# Editing a minibinder against an archaeal carboxypeptidase regulatory-like domain

The target was a carboxypeptidase regulatory-like domain-containing protein from Archaea, and the sequence shown may be a single domain of it.

Target sequence: MIIIPILEGRVTDENRVPIPMCPVEVGGRVIMTDNEGKFSIELPKGKYSLKIKHPAYWEVSRKIDLNSDFYTHIILRKIE

Starting binder sequence: PSLREVLDLMMRIADYLSVLRRSPKYKDQVRELTRVFDRLAGVAQRLAEAAAGKAKSPISKKQKEEDERIVEKVVSILEEYASKVEEVKNQ

Computed backbone of the complex, before any changes:
């Protein structure tokens, strides 16, 4: 049986306020944060670039080496 | 429209915004792109709720037609603004 790791995370602003409905690109797929700023996706083991692009915030790009279930908290900085 | 298509369009809008906001010349275009991003976020939420079985009723035919018009407008805007994006990148 092959175990497929789960990449989970949360997207907030600098005050840790959740950012809902935020597109997250990883592994050639785009998913969306929920009302609590959370996202979850199953991906094969591997190395990925996680990208978050939202009009109100500076872009974030983060490399993830996904070997087992992984959690990340991503803080977006508001464009002033 | 499918959820995947709507999310892809939102990412393309965000790409255009990251470039066009560098130039005050395109302030109106930045404002319009921001507006249509928000409209697409509403479409995405509606589609995601329907797919998860959380919607209280099916999406109406009228709402589906409106959502299709929003997507078509966004596609047209992305096509129109493509040259402006390339112009700013080359500065």
């Amino acid at each position: 049986m092959i175990i497929i790791p789960i990449l989970e995370g949360r997207v907030t602003d600098e005050n840790r306020v959740p950012i809902p409905m935020c597109p997250v690109e990883v592994g050639g797929r785009v998913i969306m944060t929920d009302n609590e700023g959370k996202f979850s996706i199953e991906l094969p083991k591997g190395k990925y670039s996680l990208k978050i692009k939202h009009p109100a915030y500076w872009e974030v790009s983060r490399k993830i080496d996904l070997n087992s279930d992984f959690y990340t908290h991503i803080i977006l900085r508001k464009i002033e | 429209p499918s959820l995947r298509e709507v999310l892809d369009l939102m990412m393309r809008i965000a790409d255009y915004l990251s470039v066009l906001r560098r130039s005050p010349k395109y302030k109106d275009q930045v404002r319009e792109l921001t507006r249509v991003f928000d409209r697409l976020a509403g479409v995405a939420q509606r589609l995601a709720e329907a797919a998860a079985g959380k919607a209280k009723s099916p999406i109406s035919k009228k709402q589906k037609e409106e959502d299709e018009r929003i997507v078509e407008k966004v596609v047209s805007i992305l096509e129109e603004y493509a040259s402006k994006v390339e112009e700013v990148k080359n500065q």

All structures and effects described here were computed, by modelling each complex and comparing the predicted interfaces, and none was measured.

## Round 1: A44G

The replacement A44G, in the binder's second helix, left predicted binding about the same as in the starting design. A44 had rested against M32, on a strand of the target. Without the methyl group, G44 only grazed the target's M21 and M32, while the binder's M10 picked up a contact with M32. That new contact may have made up for the loss, or the alanine may have contributed little to begin with. The starting design remained the parent, the best design so far and the one on which the next edit was made.

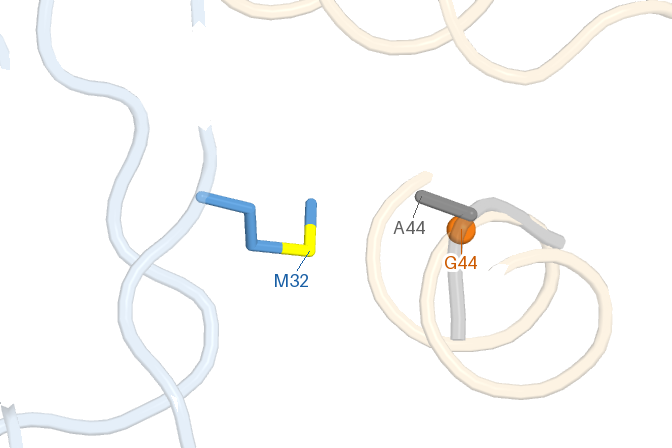
A44G beside the target's M32, with the old side chain in gray, the new one in orange and target residues in blue. Each close-up shows one of several predicted models, with close polar atoms joined by dashes; the text counts only contacts that most of the models share.

## Round 2: Q45E

Predicted binding was essentially unchanged by Q45E, one position further along helix 2. Glutamine and glutamate have nearly the same shape, and both lay against the target's M21. The contact with this nonpolar strand residue probably depended on the length of the side chain more than on its tip, so the added negative charge made little difference. The parent kept Q45.

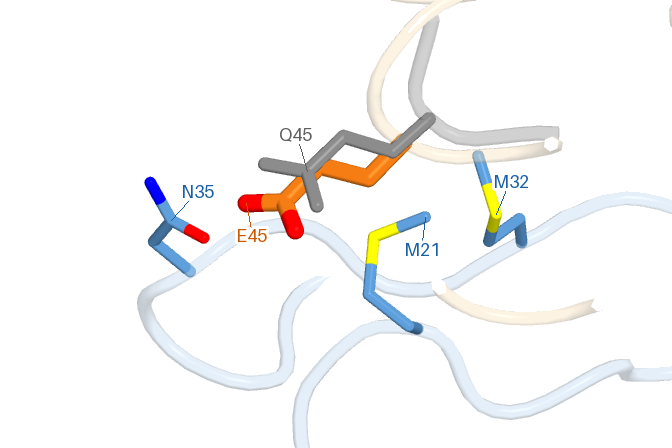
Q45E shown with target residues M21, M32 and N35.

## Round 3: F37M

F37M, also in helix 2, was predicted to weaken binding. In the parent, the phenylalanine ring sat against the target's P23, on a strand, and H54 and P55, in a loop. The methionine variant could not be placed reliably on the target, so its contacts were unknown. Methionine is hydrophobic too, but it is flexible and lacks the flat aromatic face that often pairs well with proline and histidine rings. Losing that face was a plausible cause, and F37 stayed.

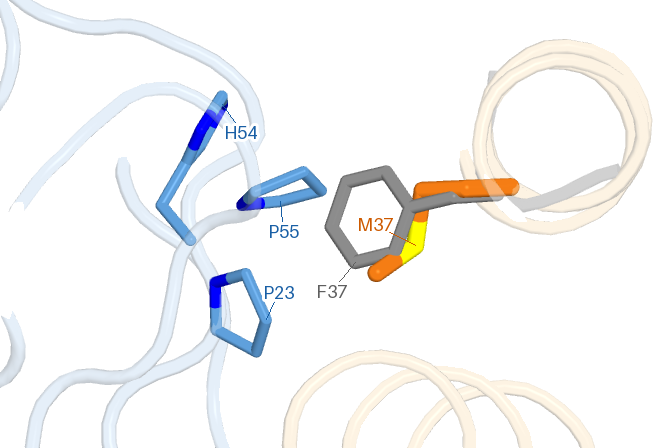
F37M, with the variant laid onto the parent's pose, near the target's P23, H54 and P55.

## Round 4: A14S

With A14S in helix 1, predicted binding stayed about level with the parent's. A14 had touched the target's loop residue K53. Serine preserved that contact and added a hydrogen bond to the K53 backbone. A new hydrogen bond need not be a net gain, because both partners must give up bonds to water to form it, and such a trade may have occurred here. The replacement was not carried forward.

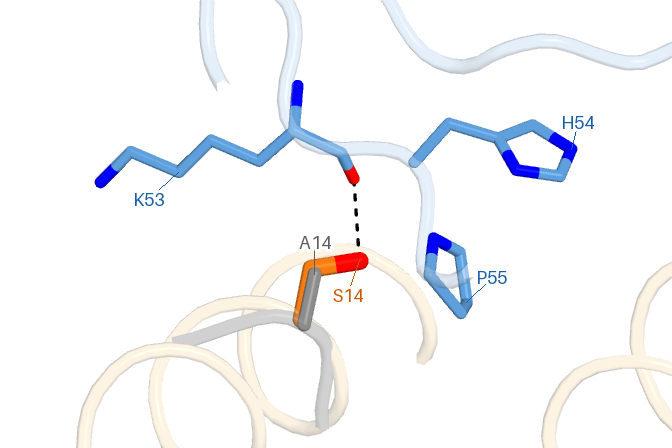
A14S next to target residues K53, H54 and P55.

## Round 5: A41Y

Predicted binding was weaker after A41Y, in helix 2. The alanine had only brushed the target's M21, and with tyrosine in its place the modelling did not settle on a trustworthy complex. A light contact can look like spare room, but the space may have been far too small for an aromatic ring. Without a dependable structure, crowding remained a guess. The parent retained A41.

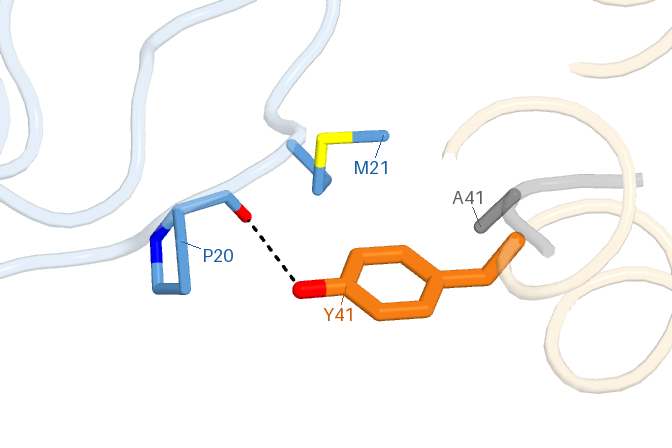
A41Y alongside the target's P20 and M21.

## Round 6: L7I

The helix 1 replacement L7I weakened predicted binding. L7 had lain across V30, I31 and M32, a hydrophobic stretch of target strand, whereas the position of the isoleucine variant on the target was uncertain. The two amino acids have the same atoms, but isoleucine branches closer to the backbone, which changes its outline and suits a helix somewhat less well. The result suggested that this site was sensitive to shape as well as to hydrophobicity. L7 was kept.

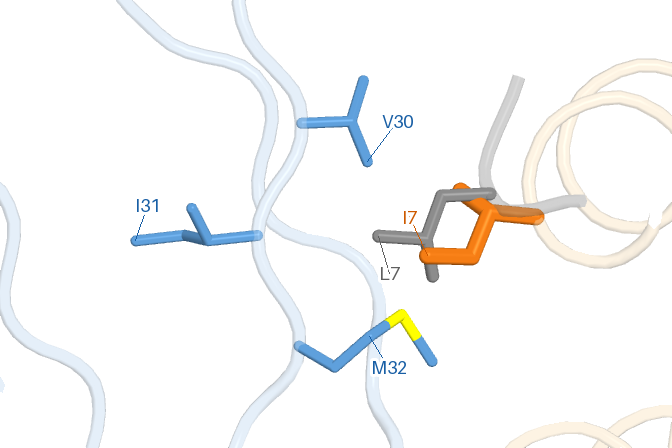
L7I with the target's V30, I31 and M32.

## Round 7: R21Y

R21Y, further along helix 1, also gave weaker predicted binding. The binder's arginine had donated a hydrogen bond to the backbone of the target's P55 and leaned against I79, both in loops. No reliable binding arrangement emerged for the tyrosine variant. Arginine combines a long, flexible stem with a tip rich in hydrogen bond donors, and a rigid ring probably could not fill both roles from the same point on the helix. The parent was unchanged.

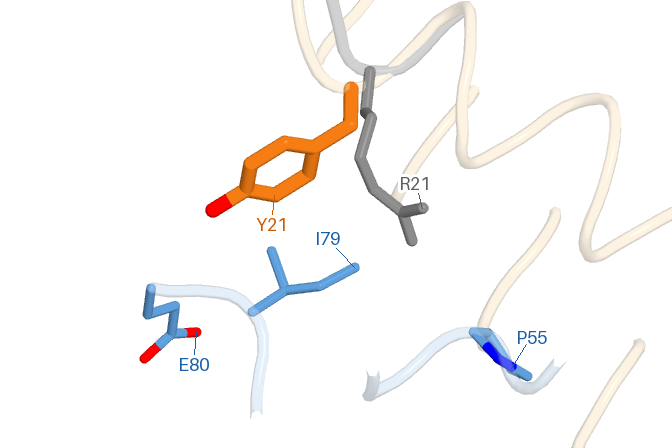
R21Y near target residues P55, I79 and E80.

## Round 8: F37W

F37W, in helix 2, was predicted to strengthen binding. Tryptophan met the same target residues as phenylalanine had: P23, H54 and P55. The gain therefore seemed to come from covering the same patch more fully, with a broader aromatic surface against the proline and histidine rings. This reading agreed with round 3, where removing the ring had weakened predicted binding. The W37 design became the parent.

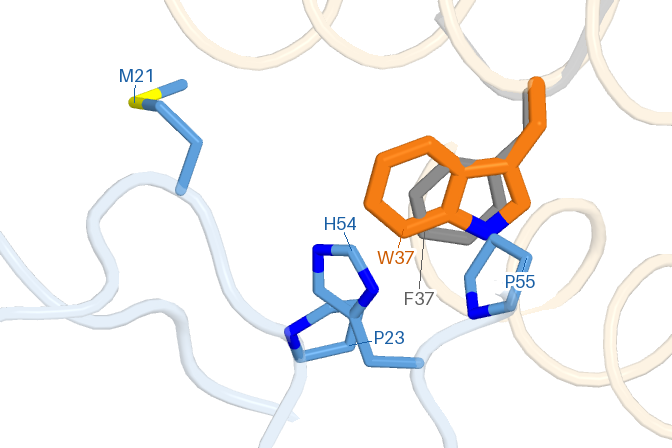
F37W among the target's M21, P23, H54 and P55.

## Round 9: S83P

Placing a proline in helix 3 with S83P made no appreciable difference to predicted binding. Neither serine nor proline made a lasting contact with the target. Elsewhere, the hydrogen bond from the binder's R4 to the backbone of the target's G28 disappeared, which hinted that this bond mattered little. Proline tends to disrupt helices, so a neutral result at the interface was no assurance that the binder's own stability was unharmed. S83P was not adopted.

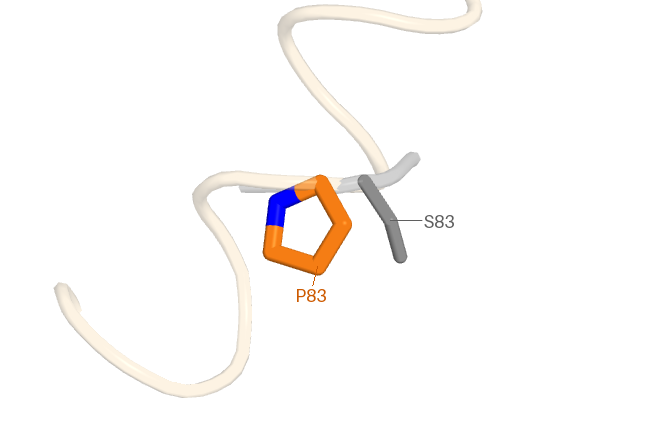
S83P, with no target residue close enough to be drawn.

## Round 10: D38Y

Predicted binding became much stronger with D38Y, next to W37 in helix 2. The short, charged aspartate had made no consistent contact with the target, but tyrosine reached P55 and packed against it. The binder now had neighbouring aromatic residues on the same target loop. The likely benefit was extra buried surface, since a tyrosine can lay its ring on a proline while leaving its hydroxyl group in water. This design, carrying W37 and Y38, became the parent.

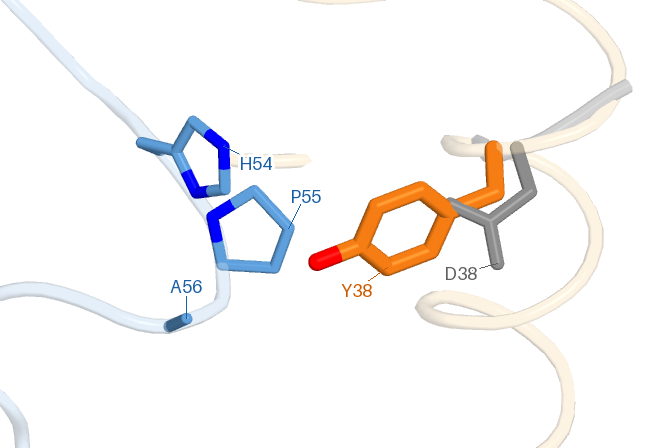
D38Y by the target's H54, P55 and A56.

## Round 11: G42L

G42L, a turn further along helix 2, left predicted binding much as it was. Glycine had no stable contact with the target, and leucine only skimmed the target's M21. Added hydrophobic bulk generally helps when it becomes buried against the partner, and this leucine appeared to stay too far out for that. The parent kept G42.

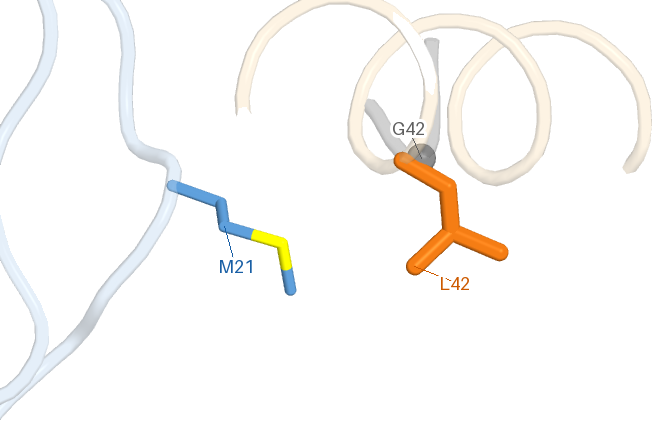
G42L and the target's M21.

## Round 12: W37L

Predicted binding was much weaker with W37L. The helix 2 tryptophan had covered the target's P23, H54 and P55, and the leucine variant yielded no convincing complex, even with Y38 present. Both nonaromatic side chains tried here, methionine and leucine, had now fared worse than the rings they replaced. Hydrophobicity alone was apparently not enough, and the patch seemed to call for a large, flat surface. W37 was retained.

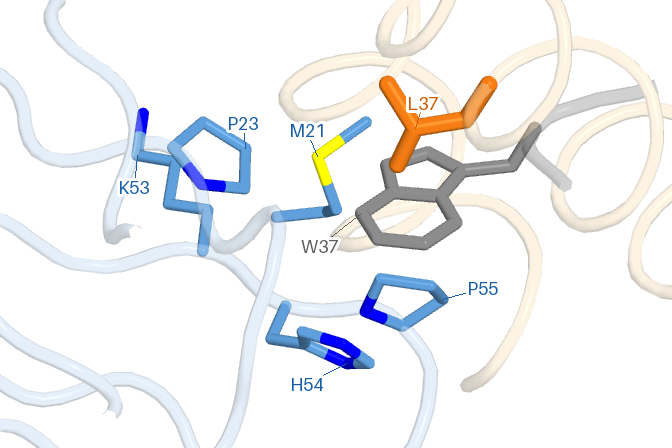
W37L with target residues M21, P23, K53, H54 and P55.

## Round 13: L17P

L17P, within helix 1, was predicted to weaken binding. Proline still touched the target's P55, as leucine had, but the surrounding contacts shifted: the binder's T34 came against P55 and Y38 lost its hold on it. Proline lacks the backbone hydrogen needed to continue a helix's bonding pattern, so it may have distorted helix 1 and altered how both helices met the loop. The small threonine was probably poor compensation for the tyrosine ring. L17 remained in the parent.

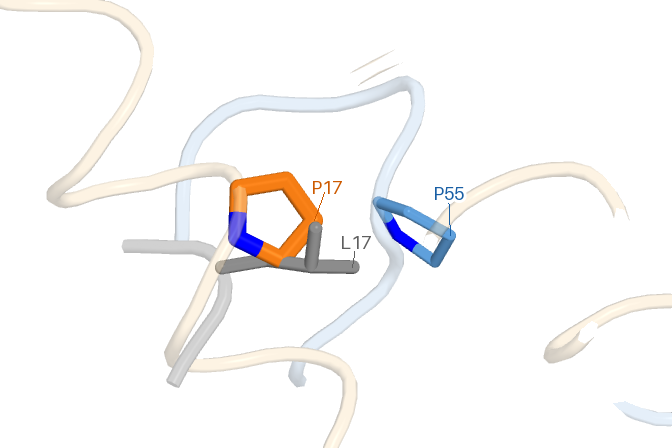
L17P beside the target's P55.

## Round 14: R21Q

Replacing the helix 1 arginine with glutamine, R21Q, made predicted binding weaker. Where R21 had hydrogen bonded to the target's P55 backbone and rested on I79, Q21 came only into glancing contact with them. The binder's Y38 also slipped off P55. Glutamine can donate hydrogen bonds, but it is shorter and uncharged. Taken with R21Y, this suggested that arginine's particular combination of reach, flexibility and charged tip suited the site. The parent kept R21.

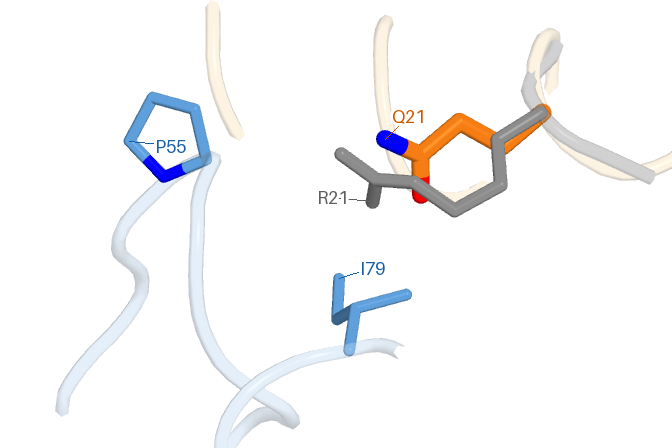
R21Q shown with target residues P55 and I79.

## Round 15: M11A

The helix 1 replacement M11A greatly weakened predicted binding. M11 had reached across the target's strand residues P23, E25 and V30 to the loop residue K53. Once it was cut back to alanine, the binder could no longer be positioned with confidence. Methionine's flexible chain can fit among nonpolar side chains and the carbon stems of charged ones, and removing it probably left a gap in the middle of the interface. M11 was kept.

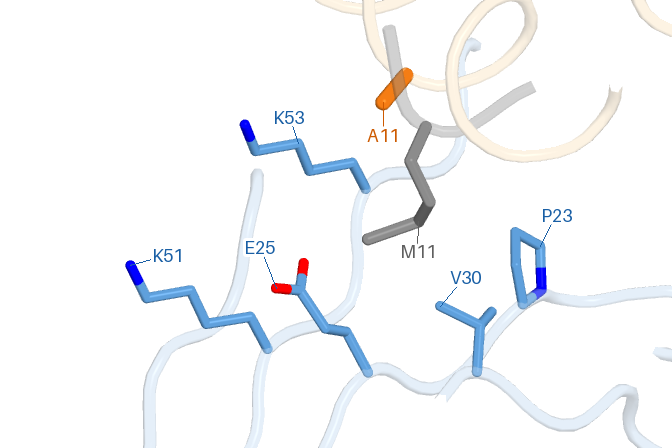
M11A amid the target's P23, E25, V30, K51 and K53.

## Round 16: L7I

L7I, this time made on the parent carrying W37 and Y38, again gave weaker predicted binding. Leucine had contacted the target's V30, I31 and M32. Isoleucine kept V30 and M32 but exchanged I31 for P23, and the binder's M11, a turn away in helix 1, lost its contact with V30. The different branching thus appeared to disturb both its own fit and its neighbour's. The improvements in helix 2 had not made this replacement tolerable, and L7 stayed.

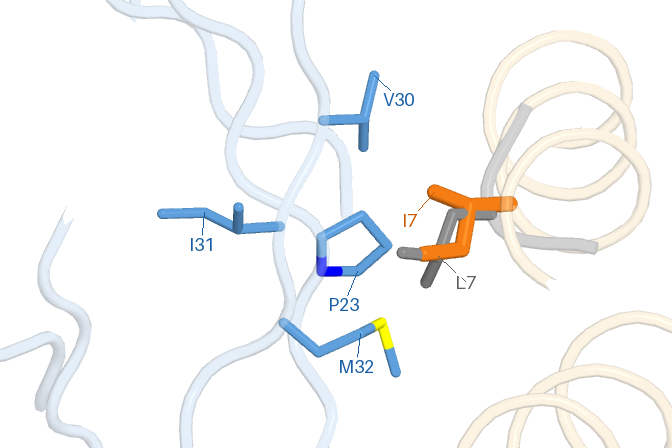
L7I near target residues P23, V30, I31 and M32.

## Round 17: L7M

With L7M at the same helix 1 position, predicted binding was far weaker. Methionine touched the target's V30, I31 and M32 just as leucine had, so the contacts did not explain the drop. One possibility was that an unbranched, flexible chain filled the site less snugly than leucine's forked end. Touching the same residues was evidently no guarantee of an equally good fit. The parent was left as it was.

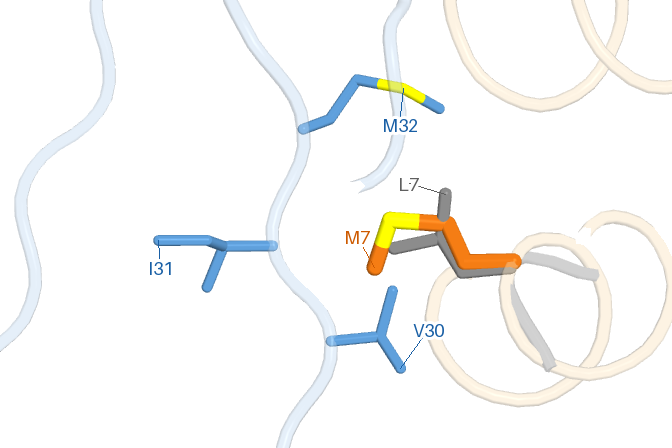
L7M against the target's V30, I31 and M32.

## Round 18: A14G

A14G, in helix 1, was predicted to strengthen binding. Alanine had pressed against the target's K53, while glycine scarcely met it, and the binder's T34 gained a contact with the target's P55. Removing the methyl group may have let the binder settle a little differently against this loop. That would be consistent with the neutral result for serine, which kept a side chain against K53. The explanation was tentative, since glycine usually destabilizes a helix and the T34 contact had also appeared with the unfavorable L17P. The G14 design became the parent.

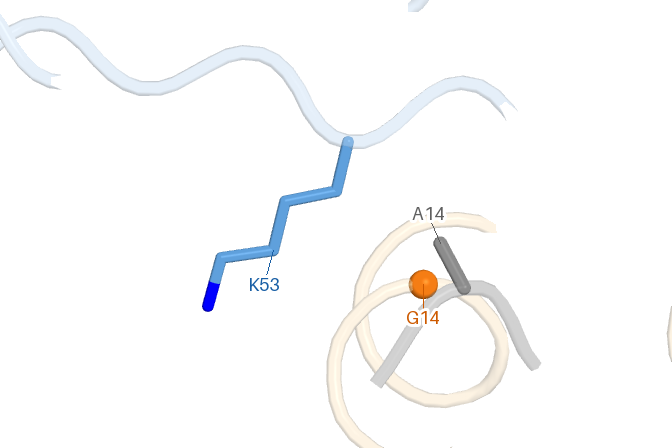
A14G next to the target's K53.

## Round 19: L7N

Predicted binding fell sharply with L7N in helix 1. Asparagine held on to the target's V30 and M32 but lost leucine's contact with I31. The binder's M10 gained a contact with M32, and Y38 came away from P55. Asparagine resembles leucine in outline, but its polar amide is costly to bury against nonpolar side chains. Together with the isoleucine and methionine results, this suggested that the site needed both leucine's shape and its hydrophobicity. L7N was not carried forward.

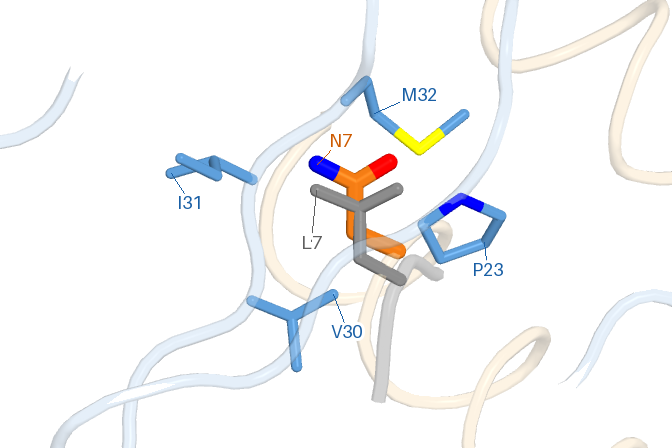
L7N with target residues P23, V30, I31 and M32.

## The final design

The best design overall was the one from round 18, which combined A14G, F37W and D38Y. Its predicted binding was much stronger than the starting design's, and its interface was modelled with confidence.

Final binder sequence: PSLREVLDLMMRIGDYLSVLRRSPKYKDQVRELTRVWYRLAGVAQRLAEAAAGKAKSPISKKQKEEDERIVEKVVSILEEYASKVEEVKNQ

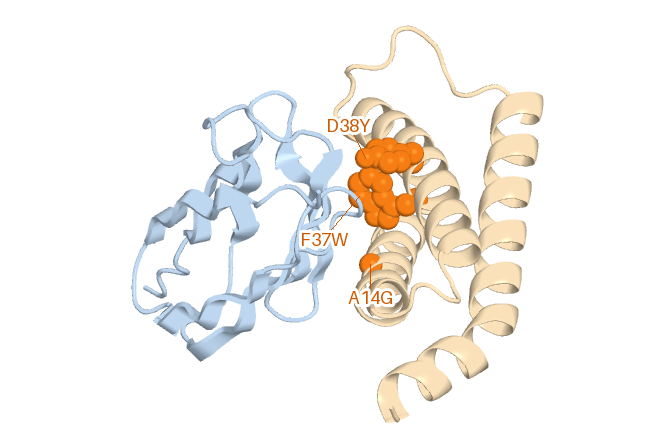
The whole final complex, with the target in pale blue, the binder in pale orange and the side chains that differ from the start as orange spheres.

## What this target wants from a binder

The predictions favored aromatic coverage of the target's P23, H54 and P55, supplied by helix 2. Tryptophan was the best residue tried at binder position 37, and tyrosine at position 38, which lay against both H54 and P55 in the final model, brought the largest predicted gain. Around this loop, helix 1 contributed L17 on P55 and an arginine at position 21 long enough to reach both the P55 backbone and I79.

On the target's strands, the predictions favored well-fitted hydrophobic side chains from helix 1: leucine at binder position 7 against V30, I31 and M32, and methionine at position 11 between P23, E25, V30 and K53. Position 14, facing K53, did best with glycine. The final model also placed the binder's M10 on P23, T34 on P55 and D15 in a salt bridge with K53, although none of these positions was tested by replacement.

The changes to avoid, according to the predictions, were a nonaromatic residue at binder position 37, even conservative substitutes for L7, truncation of M11, tyrosine or glutamine in place of R21, proline at position 17 and a bulky ring at position 41. The edits tried at positions 42, 44 and 45, near the target's M21 and M32, and at the distant position 83 offered no predicted benefit.